Design review of a nanobody against bacterial serine acetyltransferase

Target, bacterial serine acetyltransferase: MVIHARTEIGDNCLVGQGVTIGGKANLHKAPKIGNFVYMAAGSRIIGDITIGNNVVIGVNAVVNKSVPDNCVVAGIPAKIIKRDIDIMDYMDV

Starting nanobody, numbered sequentially like the target: EVQLVESGGGLVKPGGSLRLSCAASGFTLSNKNVAWFRQAPGKEREFVSAIFGADRTKYADSVKGRFTISRDNAKNSLYLQMNSLRAEDTAVYYCAAATRSTILITVGAFDVWGQGTLVTVSS

Here is the predicted structure of the unmutated complex.
Amino acid sequence: MVIHARTEIGDNCLVGQGVTIGGKANLHKAPKIGNFVYMAAGSRIIGDITIGNNVVIGVNAVVNKSVPDNCVVAGIPAKIIKRDIDIMDYMDV
Amino acid sequence: EVQLVESGGGLVKPGGSLRLSCAASGFTLSNKNVAWFRQAPGKEREFVSAIFGADRTKYADSVKGRFTISRDNAKNSLYLQMNSLRAEDTAVYYCAAATRSTILITVGAFDVWGQGTLVTVSS
């Protein structure tokens, strides 16, 4: 797990194995991540962007644009693939 | 001293109701992840219900619609209202709280535990 020094991460986030959270070179800016964000294994969150609350980021996704609340994003580059979700439905025992 | 103490267990007939209480001392439950687990004889401790943060709740499929978790921040207490009780709900019920803010429902995610209260559902 590699996290930029200026990164902000909210409460009740899950950071999966191999996740990278980093800023853009030469800008000294880093992601701001809200509450209840599931960052699945291998995902990368990069740049001066904001991730909202109640968000699922898919395995190996590359997130380089801000993500609104209540959605699932996946892919390279990540796209919204589902809206109006509840992260509690994605957290199984 | 950090402590959770459960109460309200007992013997009840199938279809009946019980309300479990859990009082916290030495720390505040407000905005913490809090949960109920249960352990039937011969089985592993299993998740029943949780409140994550301020108000996000989760229920095990086996209790959904019959059990309601709630928290009273003024009394620093967690509750489980159990309705329509069945024999398979017989277990020791444990109150738990997490000092870490992560959304997991495994036993290992919770680091403060009560001693449990026995609920027996029997004819």

All structures and binding outcomes here are computed predictions, and none comes from an experiment.

Round 1. I103→L changes a CDR3 isoleucine that rests against the target's N12, F36, M88 and M91. The mutation is predicted to be helpful, and this design becomes the incumbent, the best so far and the base for further mutations. Leucine keeps those contacts and also reaches target I87, although the backbone of binder T102 loses its hydrogen bond to N12. Moving the side chain's branch point outward probably fits this largely hydrophobic patch better.

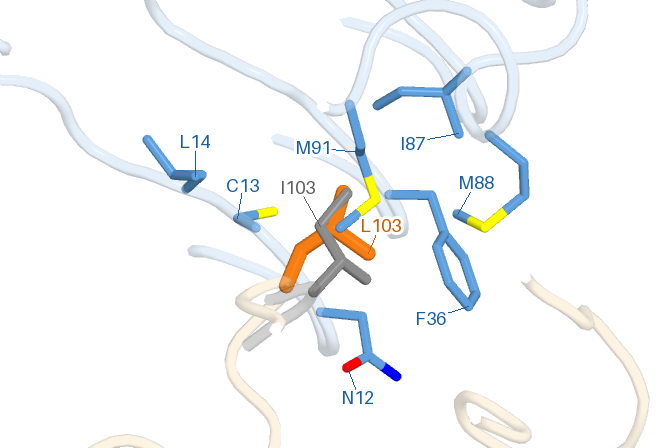
I103→L, with the old side chain in gray, the new one in orange and target residues, including N12, F36, I87, M88 and M91, in blue. Throughout, dashed lines are the polar contacts of just the one model drawn; the text goes by what most predictions agree on, which may be fewer bonds.

Round 2. R56→Y replaces a CDR2 arginine that lies against target F36, N54 and M88 and forms a salt bridge with D86. The calculation strongly disfavors the variant, so R56 stays. The complex cannot be modelled with confidence, leaving no new contacts to interpret. Tyrosine lacks the positive charge, and its rigid ring may be unable to follow the surface as a flexible arginine does.

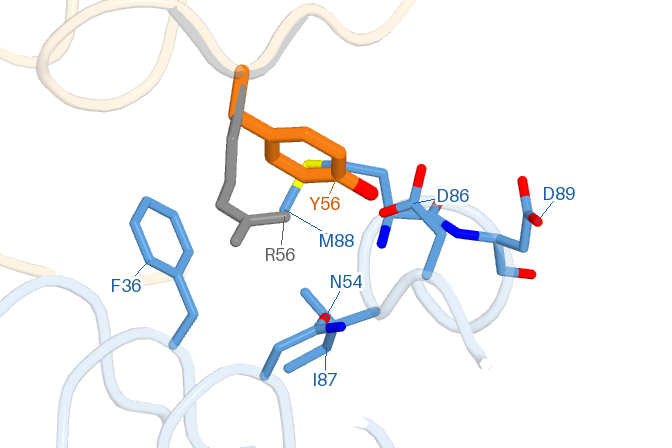
R56→Y, with the variant laid onto the earlier design's pose near target F36, N54, D86 and M88.

Round 3. G53→M adds a side chain to a CDR2 glycine that only grazes target N12. By the model, this design is far less likely to bind, and the glycine is retained. No reliable binding arrangement emerges. There may be too little room for a side chain here, or the loop may need a backbone shape that glycine adopts most easily.

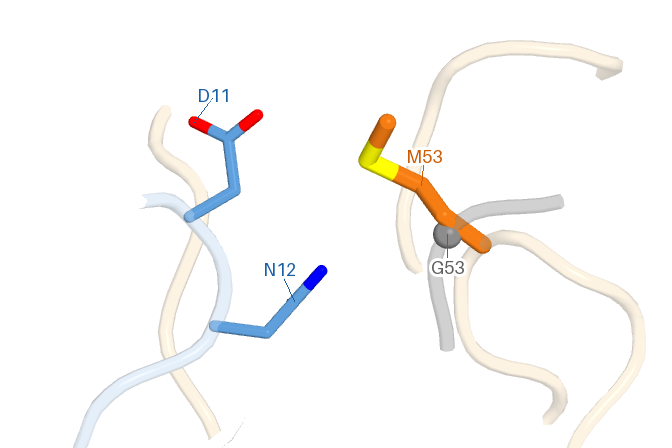
G53→M beside target D11 and N12.

Round 4. L103→K puts a charge at the CDR3 position where leucine contacts target N12, F36, I87, M88 and M91. The predicted effect is negative, and L103 remains. The pose shifts, with lysine hydrogen bonding to the backbone of target I9 and pairing its own backbone with those of N12 and C13. Binder T102 gains hydrogen bonds to target D11 and N12, and binder F52 meets target V93, but the nanobody's R56 loses its salt bridge and S101 its hold on D11 and N12. The new interactions apparently do not repay these losses and the missing hydrophobic packing.

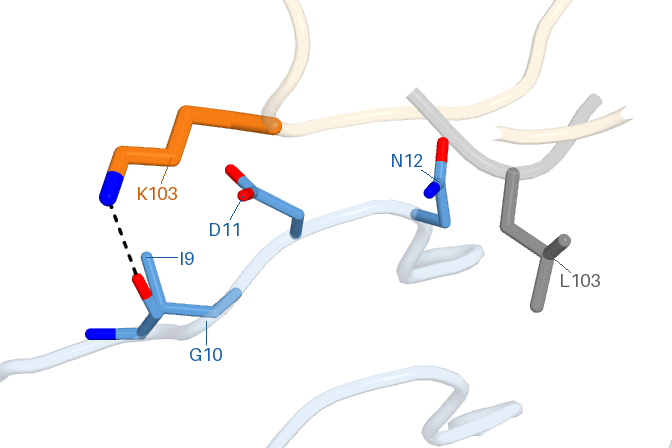
L103→K, with the old binder laid onto the new pose near target I9, G10, D11 and N12.

Round 5. T57→L alters a CDR2 threonine in marginal contact with target M88. The mutation is predicted to be harmless but brings no gain, so it is not adopted. Leucine has no more contact with M88 than threonine does. Binder K58 gains a salt bridge to target D92 and loses a hydrogen bond to the M91 backbone, while binder I105 comes away from target V93. These changes may roughly cancel.

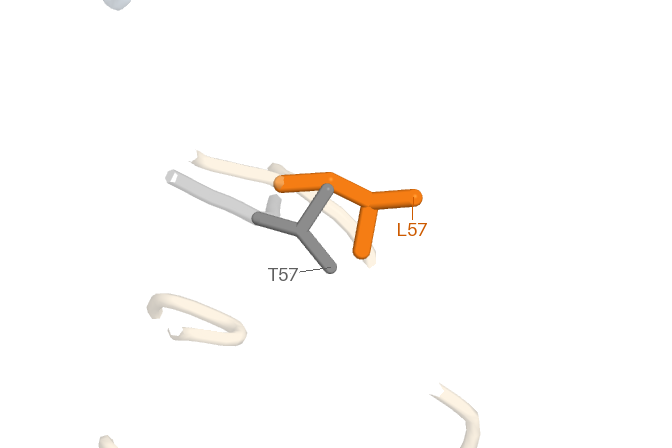
T57→L, with no target residue close enough to be drawn.

Round 6. L104→R replaces a CDR3 leucine that, in the incumbent, just brushes target L14 and M91. The variant is expected to be a stronger binder and becomes the incumbent. Arginine settles against L14, with no new salt bridge. Its long aliphatic stem plausibly supplies the packing while the charged tip stays in water, although general attraction to this rather acidic site could also contribute.

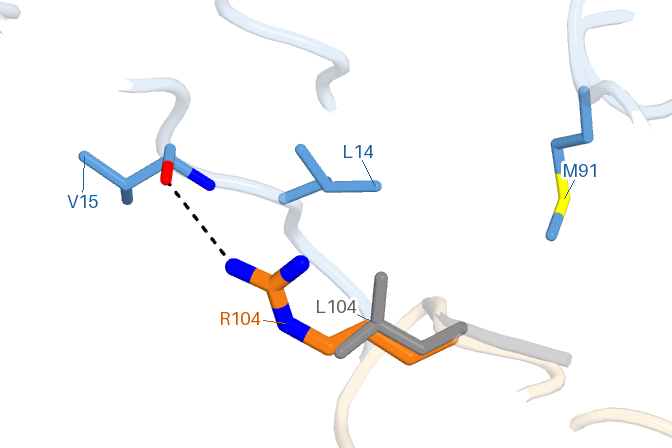
L104→R beside target L14, V15 and M91.

Round 7. I105→A trims a CDR3 isoleucine that sits against target V93. The calculation favors the change, and A105 is carried forward. Alanine makes only glancing contact with target M91 and V93, and binder L103 loses its packing against target M88. The contacts therefore do not explain the gain. One possibility is that a small residue without a branch at its beta carbon lets the loop sit with less strain.

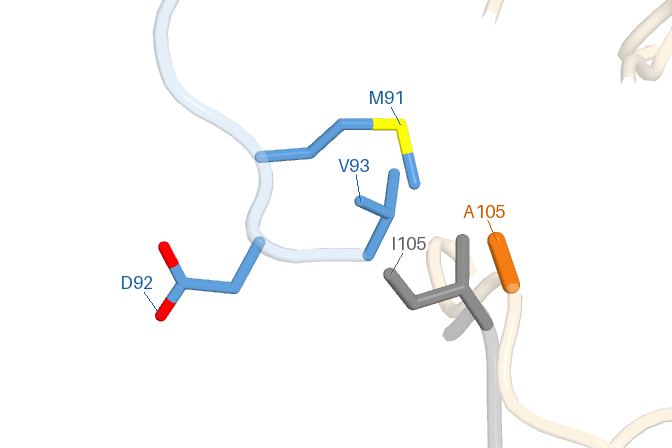
I105→A beside target M91, D92 and V93.

Round 8. N33→S shortens a CDR1 asparagine that hydrogen bonds to target N12. This is predicted to be very harmful, and the incumbent stands. The model finds no dependable placement for the variant. Serine can also form hydrogen bonds, but it probably lacks the reach and geometry of the asparagine amide.

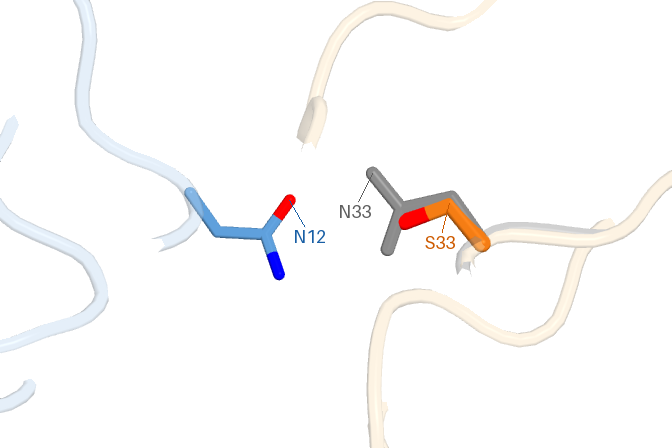
N33→S, with the variant laid onto the earlier design's pose near target N12.

Round 9. L103→F brings an aromatic ring to the CDR3 position where leucine now touches target N12, C13, F36, I87 and M91 and shares a backbone hydrogen bond with C13. The result is expected to be a much weaker binder, so leucine is kept. Its position on the target is too uncertain to assign contacts. Hydrophobicity alone seems insufficient here, perhaps because the ring is too broad and rigid for the space.

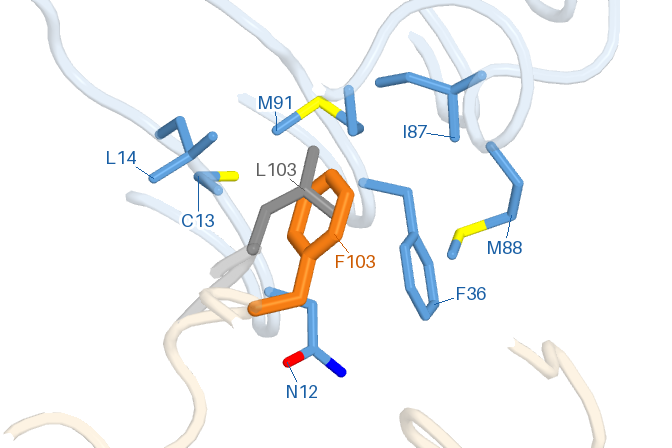
L103→F among target N12, C13, L14, F36, I87, M88 and M91.

Round 10. T57→I returns to the CDR2 threonine that skims target M88. By the model, binding is about as likely as before, and T57 is left in place. Isoleucine also only skims M88, and the other contacts are unchanged. With leucine and isoleucine both neutral, this side chain appears to contribute little to the interface.

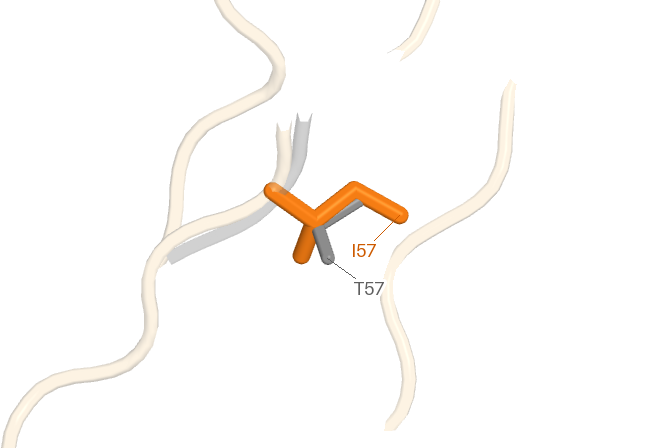
T57→I, with no target residue near enough to appear.

Round 11. S101→N changes a CDR3 serine whose backbone hydrogen bonds to that of target N12. The predicted effect is positive, making this design the incumbent. Asparagine preserves the backbone bond, adds a hydrogen bond to target D11 and lies against both D11 and N12. Binder F52 also gains contact with N12. The longer amide side chain likely engages this polar target loop more fully than serine can.

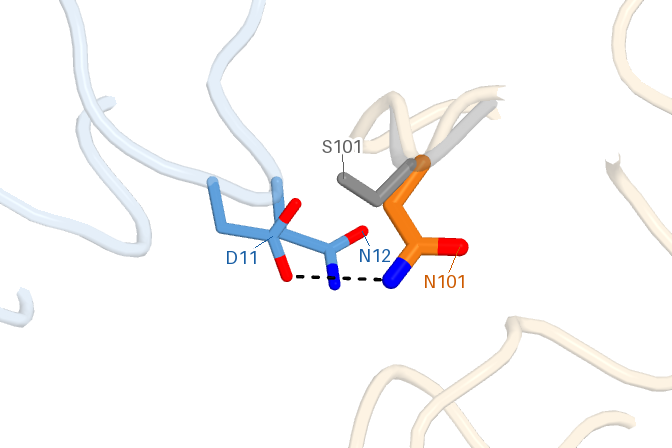
S101→N beside target D11 and N12.

Round 12. N33→I substitutes a hydrophobic side chain for the CDR1 amide that hydrogen bonds to target N12. The mutation is heavily disfavored by the calculation and is dropped. No trustworthy model of the complex results. An isoleucine side chain cannot make the bond, and together with the serine result this suggests that both the polarity and the shape of asparagine matter.

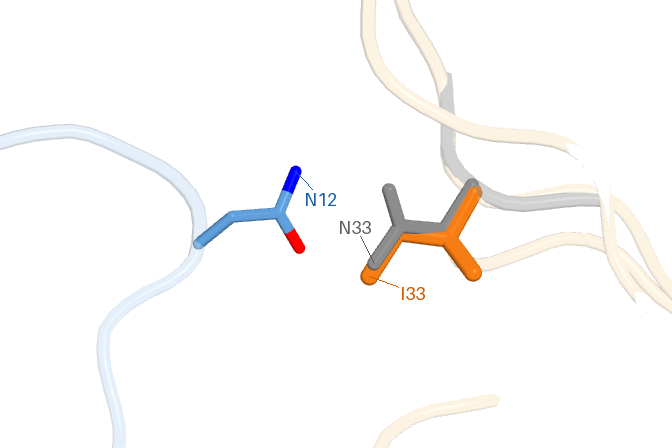
N33→I, with the variant laid onto the earlier design's pose near target N12.

Round 13. L103→F is tried again, now with N101 in the binder, while the leucine still contacts target N12, C13, F36, I87 and M91 and bonds to the C13 backbone. The predicted effect is strongly negative, and L103 stays. This time a pose is available, in which the ring touches target N12, L14, F36, I87, M88 and M91 but the backbone bond to C13 is gone. Binder F52 and N101 lose their packing against N12, and binder K58 loses its hydrogen bond to the M88 backbone. The ring seems to make room for itself at the expense of neighboring interactions.

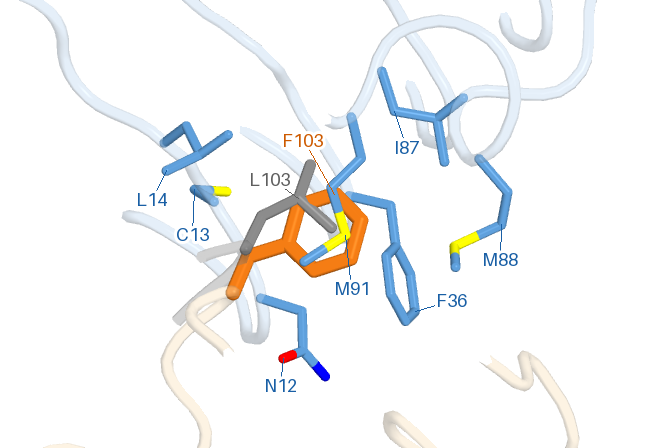
L103→F surrounded by target N12, C13, L14, F36, I87, M88 and M91.

Round 14. G53→D places an acid at the CDR2 glycine that lightly touches target N12. The variant is expected to bind much more weakly and is set aside. Aspartate reaches target F36 but sits close to the like charge of D11, and binder N101 no longer rests against N12. Repulsion is a likely contributor. Since uncharged methionine also fares very poorly, limited space or a need for glycine's flexibility probably matters too.

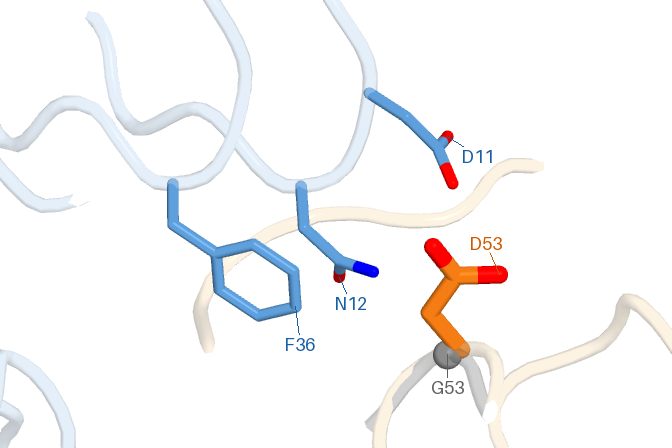
G53→D beside target D11, N12 and F36.

Round 15. K58→W replaces a CDR2 lysine that lies along target M88 and V93 and hydrogen bonds to the M88 backbone. The model makes this design far less likely to bind, so lysine is retained. Tryptophan covers target M88, M91 and V93, but the hydrogen bond disappears, as does the packing of binder N101 against target N12. Extra hydrophobic surface appears to be a poor substitute for a flexible donor that can reach the target's backbone.

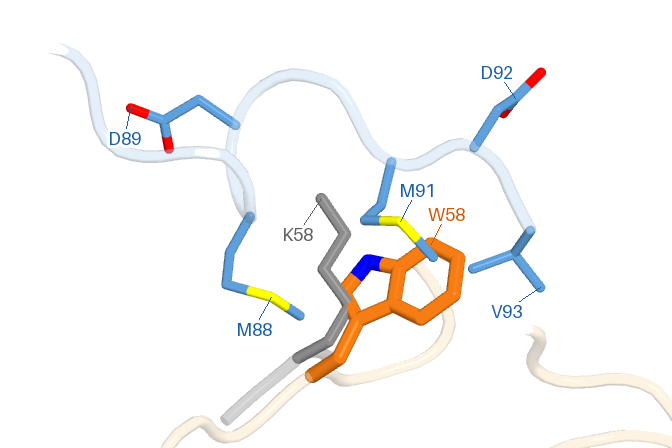
K58→W beside target M88, D89, M91, D92 and V93.

Round 16. A105→V enlarges the CDR3 alanine, which in the incumbent now rests on target V93. The mutation is predicted to be harmful, and alanine remains. Valine also contacts V93, while binder R104 gains a hydrogen bond to the backbone of target V15 and binder N101 loses its packing against target N12. That exchange does not clearly explain the result. Alanine is favored over both valine and isoleucine, however, which suggests that bulk or beta branching is costly here.

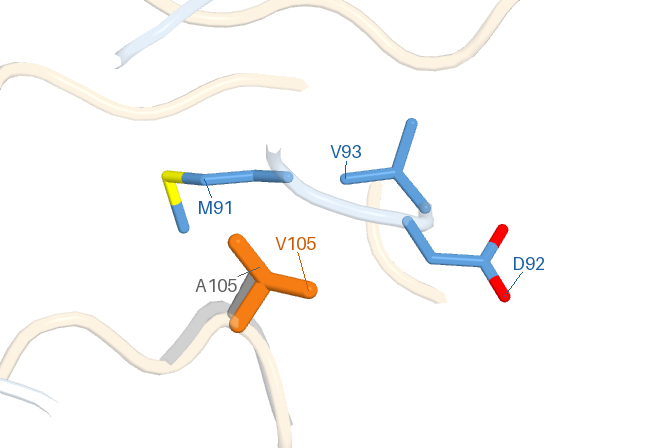
A105→V beside target M91, D92 and V93.

The best design overall carries S101→N + I103→L + L104→R + I105→A, all in CDR3. It is expected to be a much stronger binder than the starting nanobody, and its interface is modelled with confidence.

Final nanobody: EVQLVESGGGLVKPGGSLRLSCAASGFTLSNKNVAWFRQAPGKEREFVSAIFGADRTKYADSVKGRFTISRDNAKNSLYLQMNSLRAEDTAVYYCAAATRNTLRATVGAFDVWGQGTLVTVSS

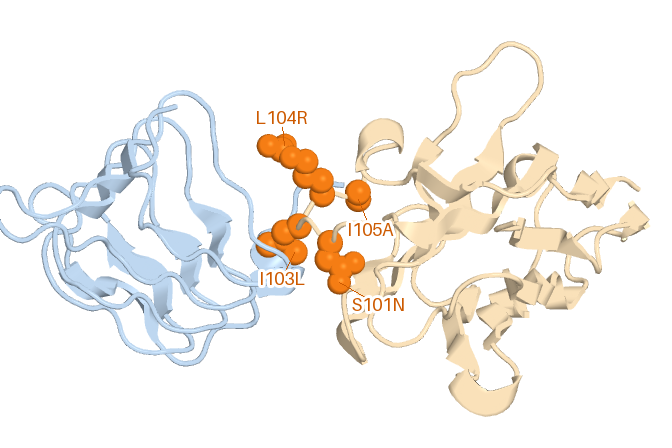
The whole final complex, with the target in pale blue, the binder in pale orange and the side chains that differ from the start as orange spheres.

The predictions favor a binder that hydrogen bonds to the target loop at D11, N12 and C13 while covering the hydrophobic surface of F36, I87, M88, M91 and V93. On the polar side, they favor asparagines at binder positions 33 and 101, with backbone bonds from 101 and 103. Position 103 links the two regions, and leucine suits it better than isoleucine, lysine or phenylalanine. Next to it, the preferred residues are a long arginine at 104, against target L14, and a small alanine at 105, against target V93.

In CDR2, the calculation favors keeping glycine at 53 and long, flexible hydrogen bond donors at 56 and 58. In the final model, binder R56 bonds to target N54 and no longer pairs with D86, so its value may not rest on the salt bridge, while binder K58 holds the target's M88 backbone. Binder F52 spans target N12, F36, M88 and M91, and framework F47 meets target V93, but neither is tested by mutation. Binder position 57 accepts leucine or isoleucine without predicted benefit.

The predictions argue against serine or isoleucine at binder position 33, methionine or an acid at 53, and the aromatic replacements tried at 56, 58 and 103, all of which carry large penalties. They also disfavor, less severely, lysine at 103 and beta-branched side chains at 105.